# Substitutions in a nanobody against a thiamine-binding protein domain

The target is a thiamine-binding protein domain-containing protein from Bacteroidota.

Target sequence: MDKTVNIALQILPSSHSVHPYALVDKAIEVIAASGLRYKVTPFETVMEGSYDKIMEVIKQAQEACYEAGAESLMTYVKIQTSRENVSIEDKMEKYE

Starting nanobody, numbered sequentially along the chain: QVQLVESGGGMVQPGGSLRLSCAASGFTFSDYAMSWVRRAPGKGPEWVSSILSDGSYTLYADSVKGRFTISRDNAKNTLYLQMNSLKPEDTALYYCAKVVLPKYIFENDWGQGTQVTVSS

Predicted complex (target, then binder):
């Protein structure tokens, strides 16, 4: 899928040894390092890019959380697709 | 002032190996994730690989997975890219970049790049 989509990600990690905030921060660092456009909001991060690239980055964020000490993850994904490209900036301009 | 100096490029035959280095100064290197980005002739920038600030996790483009290895030495403020099994399509100018938050600012601090040429 070559069209630009928006996908919101929320990861709720569990660990006996690592605080959940540190694990969420690891996930955000992966997204920042991925080259995707993104915006962090309370409780979720919105990514903009191709569907396949974003889904791969979500998988990488989950893996990074496990590498950092997560024991389990609850992962919530909201997906916006369209026949036209979807942009975070266009949506924010609409509501500003 | 942020400075990134890439080195280690050159000409190599297909199947060969090169190791790129990026010397960083002017910022706290260990606070930032780092990336390698390349520009092939006549093409726009292509993300290659990234490594988190503490080195704990690495990311790769599908086109280079299994062939390239990103690493960093935070004590030496240096980023590396080990490139194995090189292909002609890897021919490009390679840049390292500091990962910054994407807040409507599209400027990245780039070095001059180091040329990698893979040809028979």
């Amino acid at each position: 899928m070559d069209k630009t989509v928006n996908i919101a990600l929320q990861i709720l990690p569990s660990s006996h040894s690592v605080h959940p905030y540190a694990l969420v921060d690891k996930a955000i660092e992966v997204i920042a390092a991925s080259g995707l456009r993104y915006k962090v909001t309370p409780f979720e991060t919105v990514m903009e890019g191709s569907y396949d690239k974003i889904m791969e980055v979500i998988k990488q964020a989950q893996e990074a959380c496990y590498e950092a000490g997560a024991e389990s993850l609850m992962t919530y994904v909201k997906i916006q697709t369209s026949r036209e490209n979807v942009s975070i900036e266009d949506k924010m301009e609409k509501y500003e | 002032q942020v400075q990134l100096v890439e080195s280690g490029g050159g000409m190599v035959q297909p199947g060969g190996s090169l190791r790129l280095s990026c010397a960083a100064s002017g910022f706290t290197f260990s606070d930032y994730a780092m990336s390698w980005v390349r520009r092939a002739p006549g093409k726009g920038p292509e993300w290659v690989s990234s490594i988190l600030s503490d080195g704990s996790y690495t990311l790769y483009a599908d086109s280079v997975k299994g062939r390239f290895t990103i690493s960093r030495d935070n004590a030496k403020n240096t980023l590396y890219l080990q490139m194995n099994s090189l292909k002609p399509e890897d021919t490009a100018l390679y840049y390292c970049a500091k990962v910054v938050l994407p807040k409507y600012i599209f400027e990245n601090d780039w070095g001059q790049g180091t040329q990698v040429t893979v040809s028979s």

All structures and binding outcomes here are predicted by computation, not measured.

## L59Q

The prediction for L59Q is that binding goes down relative to the starting design, which serves as the reference until a variant improves on it. In the binder's CDR2, L59 rests against target S34 and Q60. Glutamine puts a polar amide in place of a nonpolar branch and may pack less well, although its position cannot be modeled reliably.

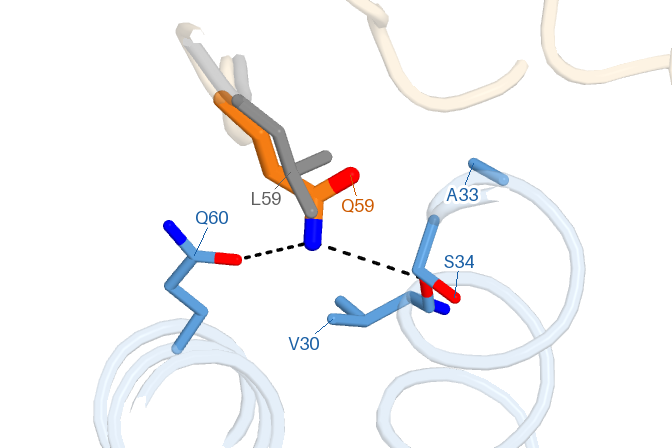
L59Q beside target V30, A33, S34 and Q60, with the old side chain in gray, the new one in orange and target residues in blue. Dashes in these pictures mark polar contacts in a single prediction; the discussion ignores those that don't recur across predictions.

## L59E

L59E is predicted to leave the binder's hold much looser than that of the reference. No dependable structure shows where the glutamate goes. A likely cost is stripping water from a charged group in the space leucine occupies beside target S34 and Q60.

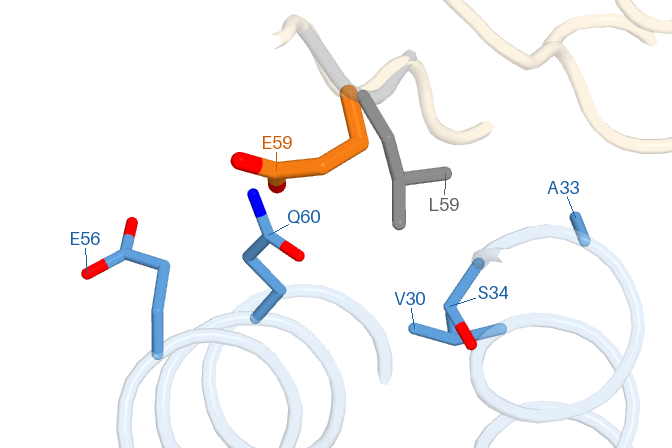
L59E laid onto the reference pose, with target V30, A33, S34, E56 and Q60.

## L52Y

With L52Y in place, computed binding is far weaker than for the reference. Binder L52, in CDR2, lies against K26, E29 and V30 on a target helix. The tyrosine's contacts are uncertain, but its rigid ring may be too large for this spot.

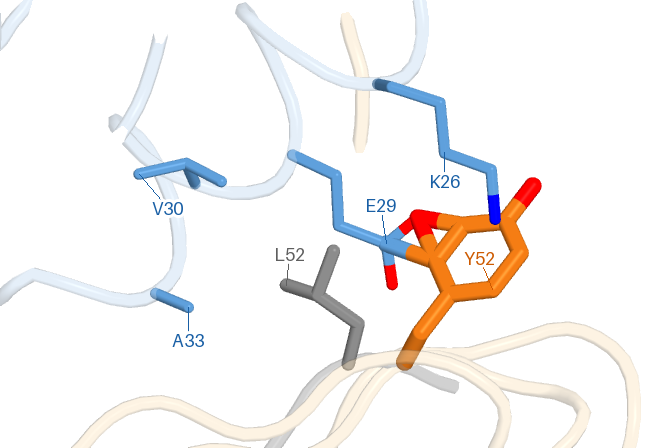
L52Y with target K26, E29, V30 and A33.

## S50M

S50M is a large predicted loss for binding. The small CDR2 serine sits against target A33 and hydrogen-bonds to its backbone. Methionine, which cannot be placed with confidence, lacks the hydroxyl and probably needs more room than this close approach allows.

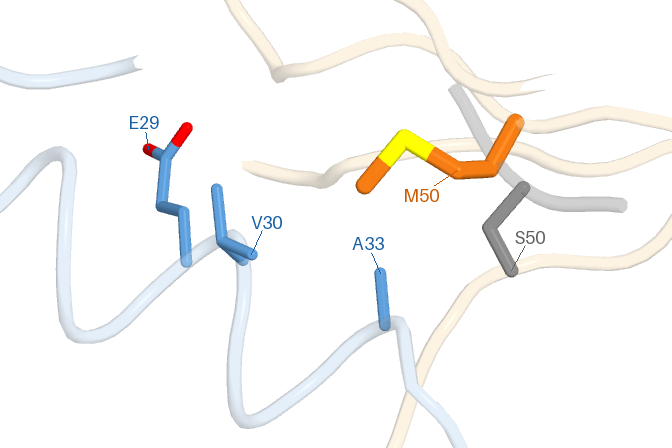
S50M with target E29, V30 and A33.

## L52W, S56M and V99F

The complex bearing L52W, S56M and V99F is expected to be much looser than the reference. Before substitution, binder L52 meets target K26, E29 and V30, binder S56 hydrogen-bonds to K26, and V99 in CDR3 contacts target A32 and A33. All three replacements add bulk, so crowding is plausible, but the new geometry is unresolved and no single substitution can be blamed.

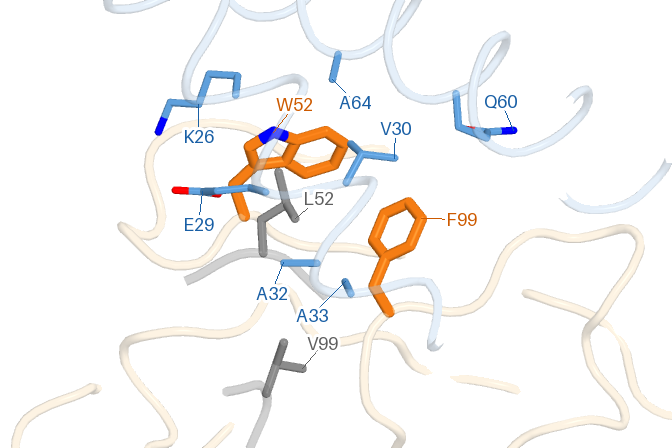
L52W and V99F with target K26, E29, V30, A32, A33, Q60 and A64.

## L59H

For L59H, the predicted outcome is a loss of affinity. The model does not establish whether histidine keeps leucine's contacts with target S34 and Q60. Together with glutamine and glutamate, this polar ring suggests that the position prefers an aliphatic side chain.

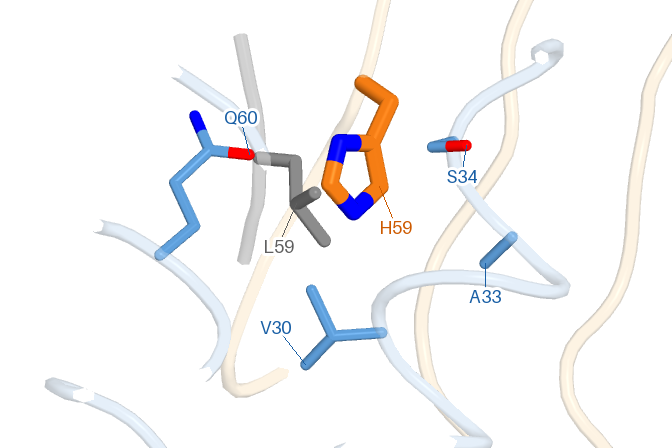
L59H with target V30, A33, S34 and Q60.

## S53T, L59F and V99Y

The prediction for S53T, L59F and V99Y together is that binding falls sharply. In the reference, S53 of CDR2 hydrogen-bonds to target E29 through both backbone and side chain, while binder L59 and V99 supply aliphatic packing. Threonine retains a hydroxyl, and the two rings may be hard to accommodate, but without a trustworthy pose or separate variants the cause remains open.

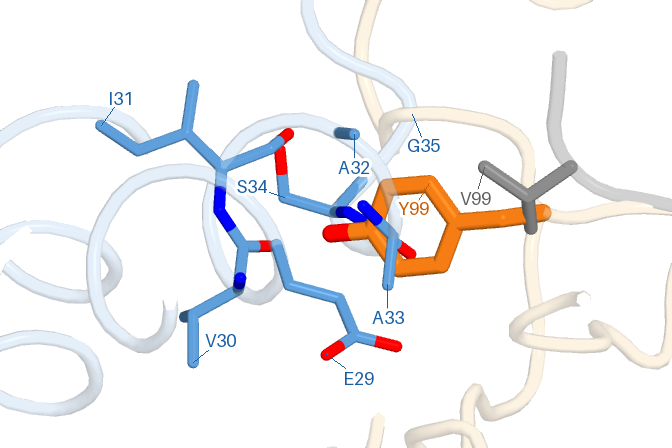
V99Y laid onto the reference pose, with target residues E29 through G35.

## L52R

L52R leaves the modeled hold on the target far looser. Arginine could in principle pair with target E29, but no reliable arrangement emerges. As with tyrosine, the inference is that the surface formed by target K26, E29 and V30 suits the compact, nonpolar leucine better.

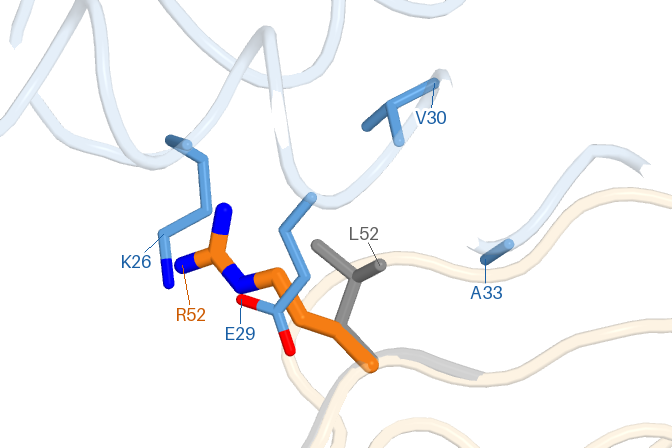
L52R laid onto the reference pose, with target K26, E29, V30 and A33.

## D54S

With D54S in place, predicted binding is weaker than for the reference. D54 in CDR2 forms a salt bridge with target K26. The serine's placement is uncertain, but a neutral side chain cannot keep that charge pairing, which probably explains the decline.

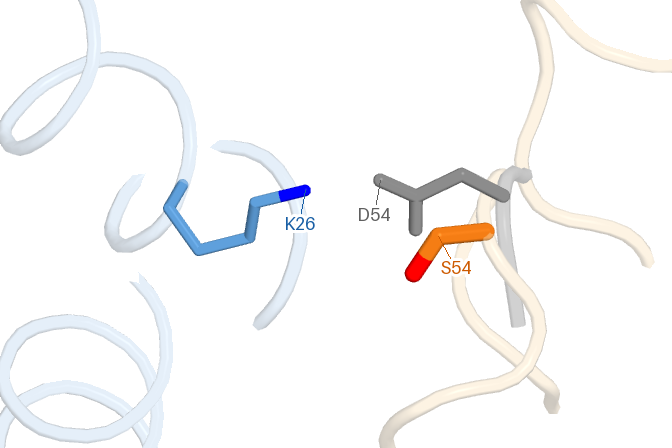
D54S with target K26.

## V100D

V100D is a large predicted gain for binding, and this variant becomes the reference. V100 in CDR3 has no persistent target contact, and the aspartate only grazes target Y38, so direct contact does not explain the gain.

The changes lie elsewhere. Binder A33 now meets target E29, binder L101 settles against target I28 and A32, and binder P102 eases away from target Y38. Aspartate may therefore act by altering how the loop sits.

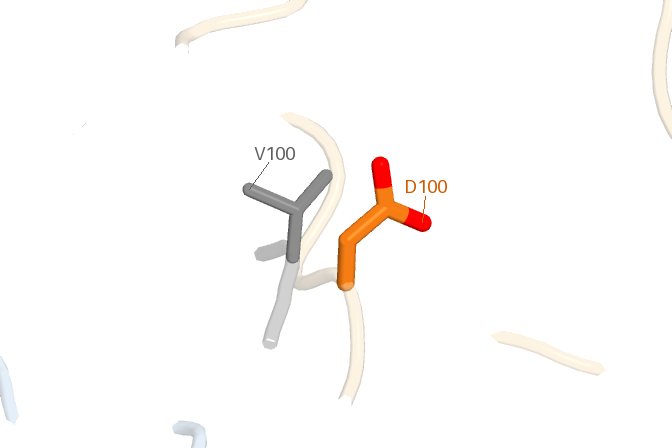
V100D, with no target residue near enough to be drawn.

## V99W

The complex bearing V99W is expected to be much looser than the new reference. Tryptophan has no well-defined pose at this CDR3 position, where valine fits against the target helix near A32. Made alone, the substitution supports the idea that a large ring has too little room here, consistent with the phenylalanine and tyrosine combinations.

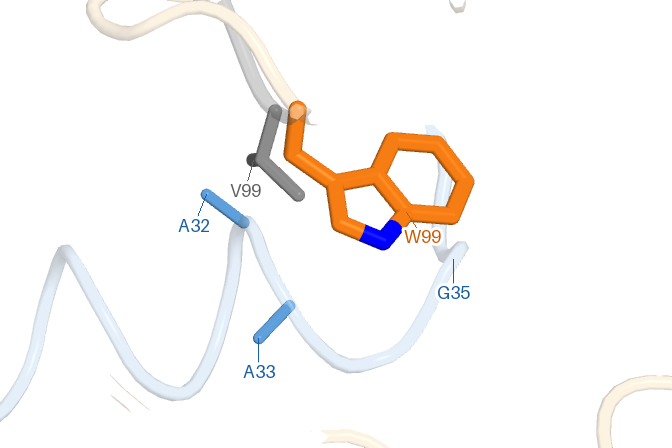
V99W with target A32, A33 and G35.

## P102G

For P102G, the predicted outcome is a gain of affinity, and it joins V100D in the reference. The CDR3 proline only brushes target Y38, whereas glycine forms a backbone hydrogen bond to it. Removing the proline ring frees the backbone and restores an amide hydrogen, either of which may permit this bond. The gain comes even though binder L101 loses its close packing against target I28, A32 and Y38.

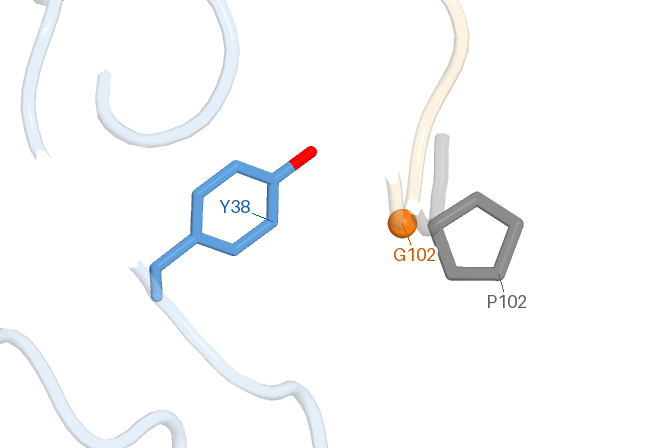
P102G with target Y38.

## L52F, V99I and Y104I

The prediction for L52F, V99I and Y104I is that binding drops steeply. In the reference, binder L52 covers target K26, E29 and V30, binder V99 touches target A32, and Y104 in CDR3 lies along target L36 and R37. Three packing sites change shape at once and none of the new side chains is placed reliably, so their contributions cannot be separated.

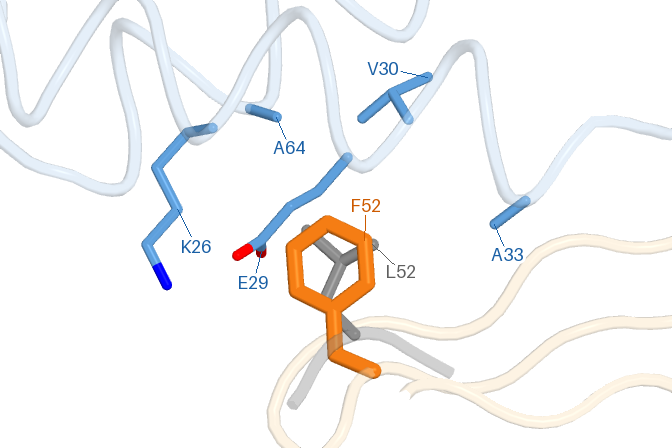
L52F with target K26, E29, V30, A33 and A64.

## L52M, Y57R and Y104N

L52M, Y57R and Y104N leave the computed hold looser than that of the reference. Methionine keeps leucine's contacts with target E29 and V30 but not K26. In CDR2, Y57 lies across target Q60, E63, A64 and E67 and hydrogen-bonds to E63; arginine forms salt bridges with E63 and E67 but packs only against E63. Asparagine keeps target R37, loses L36 and hydrogen-bonds to the backbone of Y38.

Elsewhere, binder L59 and L101 gain packing, and binder D62 no longer sits near the like charge of target E56. However, the salt bridges from binder K65 to target E56 and from binder E107 to target R37 disappear. The new interactions apparently do not repay those lost.

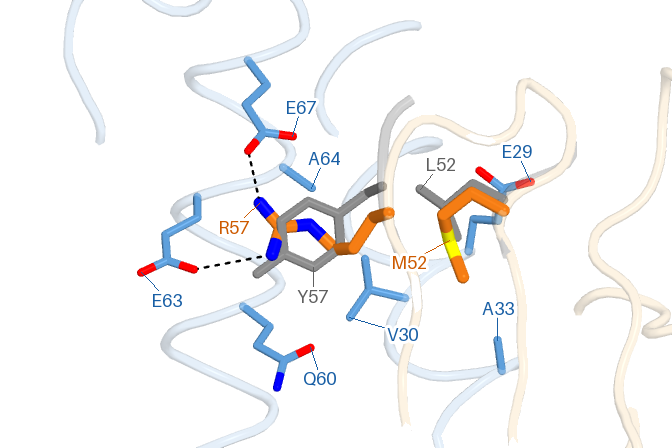
Y57R and L52M with target E29, V30, A33, Q60, E63, A64 and E67.

## L101M

With L101M in place, predicted binding is about the same, and the reference keeps its leucine. That CDR3 residue now only skims target I28, E29, A32 and Y38, while methionine presses against I28 and E29. The cost of ordering a more flexible side chain may offset the closer contact.

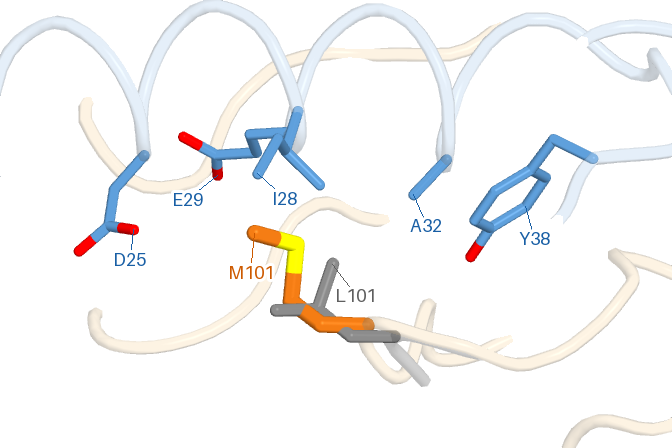
L101M with target D25, I28, E29, A32 and Y38.

## Y32H, L101I and F106L

Y32H, L101I and F106L together are a predicted gain for binding, and all three are carried forward. In CDR1, histidine makes only glancing contact with target E29, as tyrosine does. In CDR3, isoleucine trades leucine's light contacts for packing against target I28, and L106 just reaches target G35, whereas F106 has no lasting contact. The I28 packing is a possible contributor, but no variant isolates it.

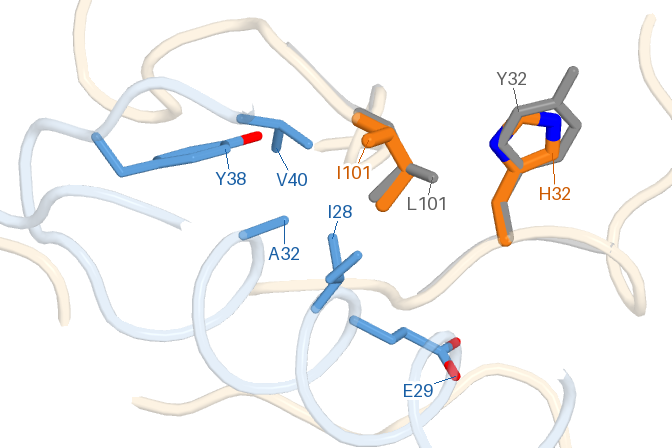
L101I and Y32H with target I28, E29, A32, Y38 and V40.

## The design with Y32H, V100D, L101I, P102G and F106L

This last variant is the best overall. Its interface is modeled with confidence, and its predicted binding is far better than that of the starting nanobody.

Final sequence: QVQLVESGGGMVQPGGSLRLSCAASGFTFSDHAMSWVRRAPGKGPEWVSSILSDGSYTLYADSVKGRFTISRDNAKNTLYLQMNSLKPEDTALYYCAKVDIGKYILENDWGQGTQVTVSS

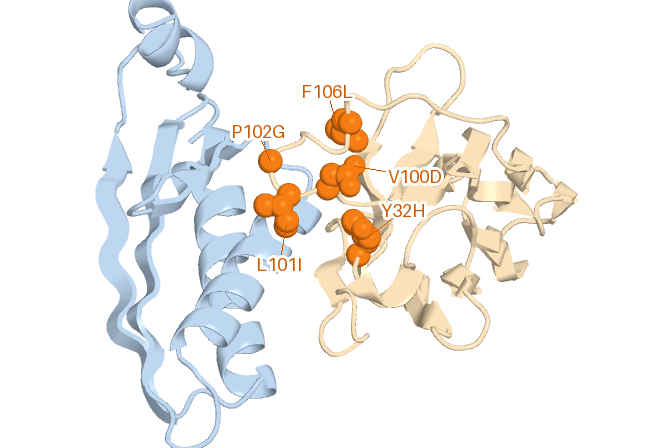
The whole final complex, with the target in pale blue, the binder in pale orange and side chains that differ from the start as orange spheres.

## What the target wants from a binder

Against the target helices, the predictions favor keeping CDR2 as it starts: a small hydroxyl at S50 for target A33, leucines at 52 and 59 for packing, S53 to hydrogen-bond with target E29, an acid at 54 for target K26, and a tyrosine at 57 spanning target Q60, E63 and A64. Salt bridges from binder K65 to target E56 and from binder E107 to target R37 accompany these contacts, and framework W47 rests against target S34 and G35.

In CDR3, they favor a compact valine at 99, aspartate at 100 and glycine at 102, in a loop whose backbone hydrogen-bonds to target Y38 at positions 100, 102 and 103. Binder I101 supplies nonpolar contact with target I28, and binder Y104 covers target L36 and R37, although neither choice is tested alone.

The predictions disfavor added bulk at binder positions 50, 52 and 99, polar or charged replacements for L59, and removal of the charge at D54.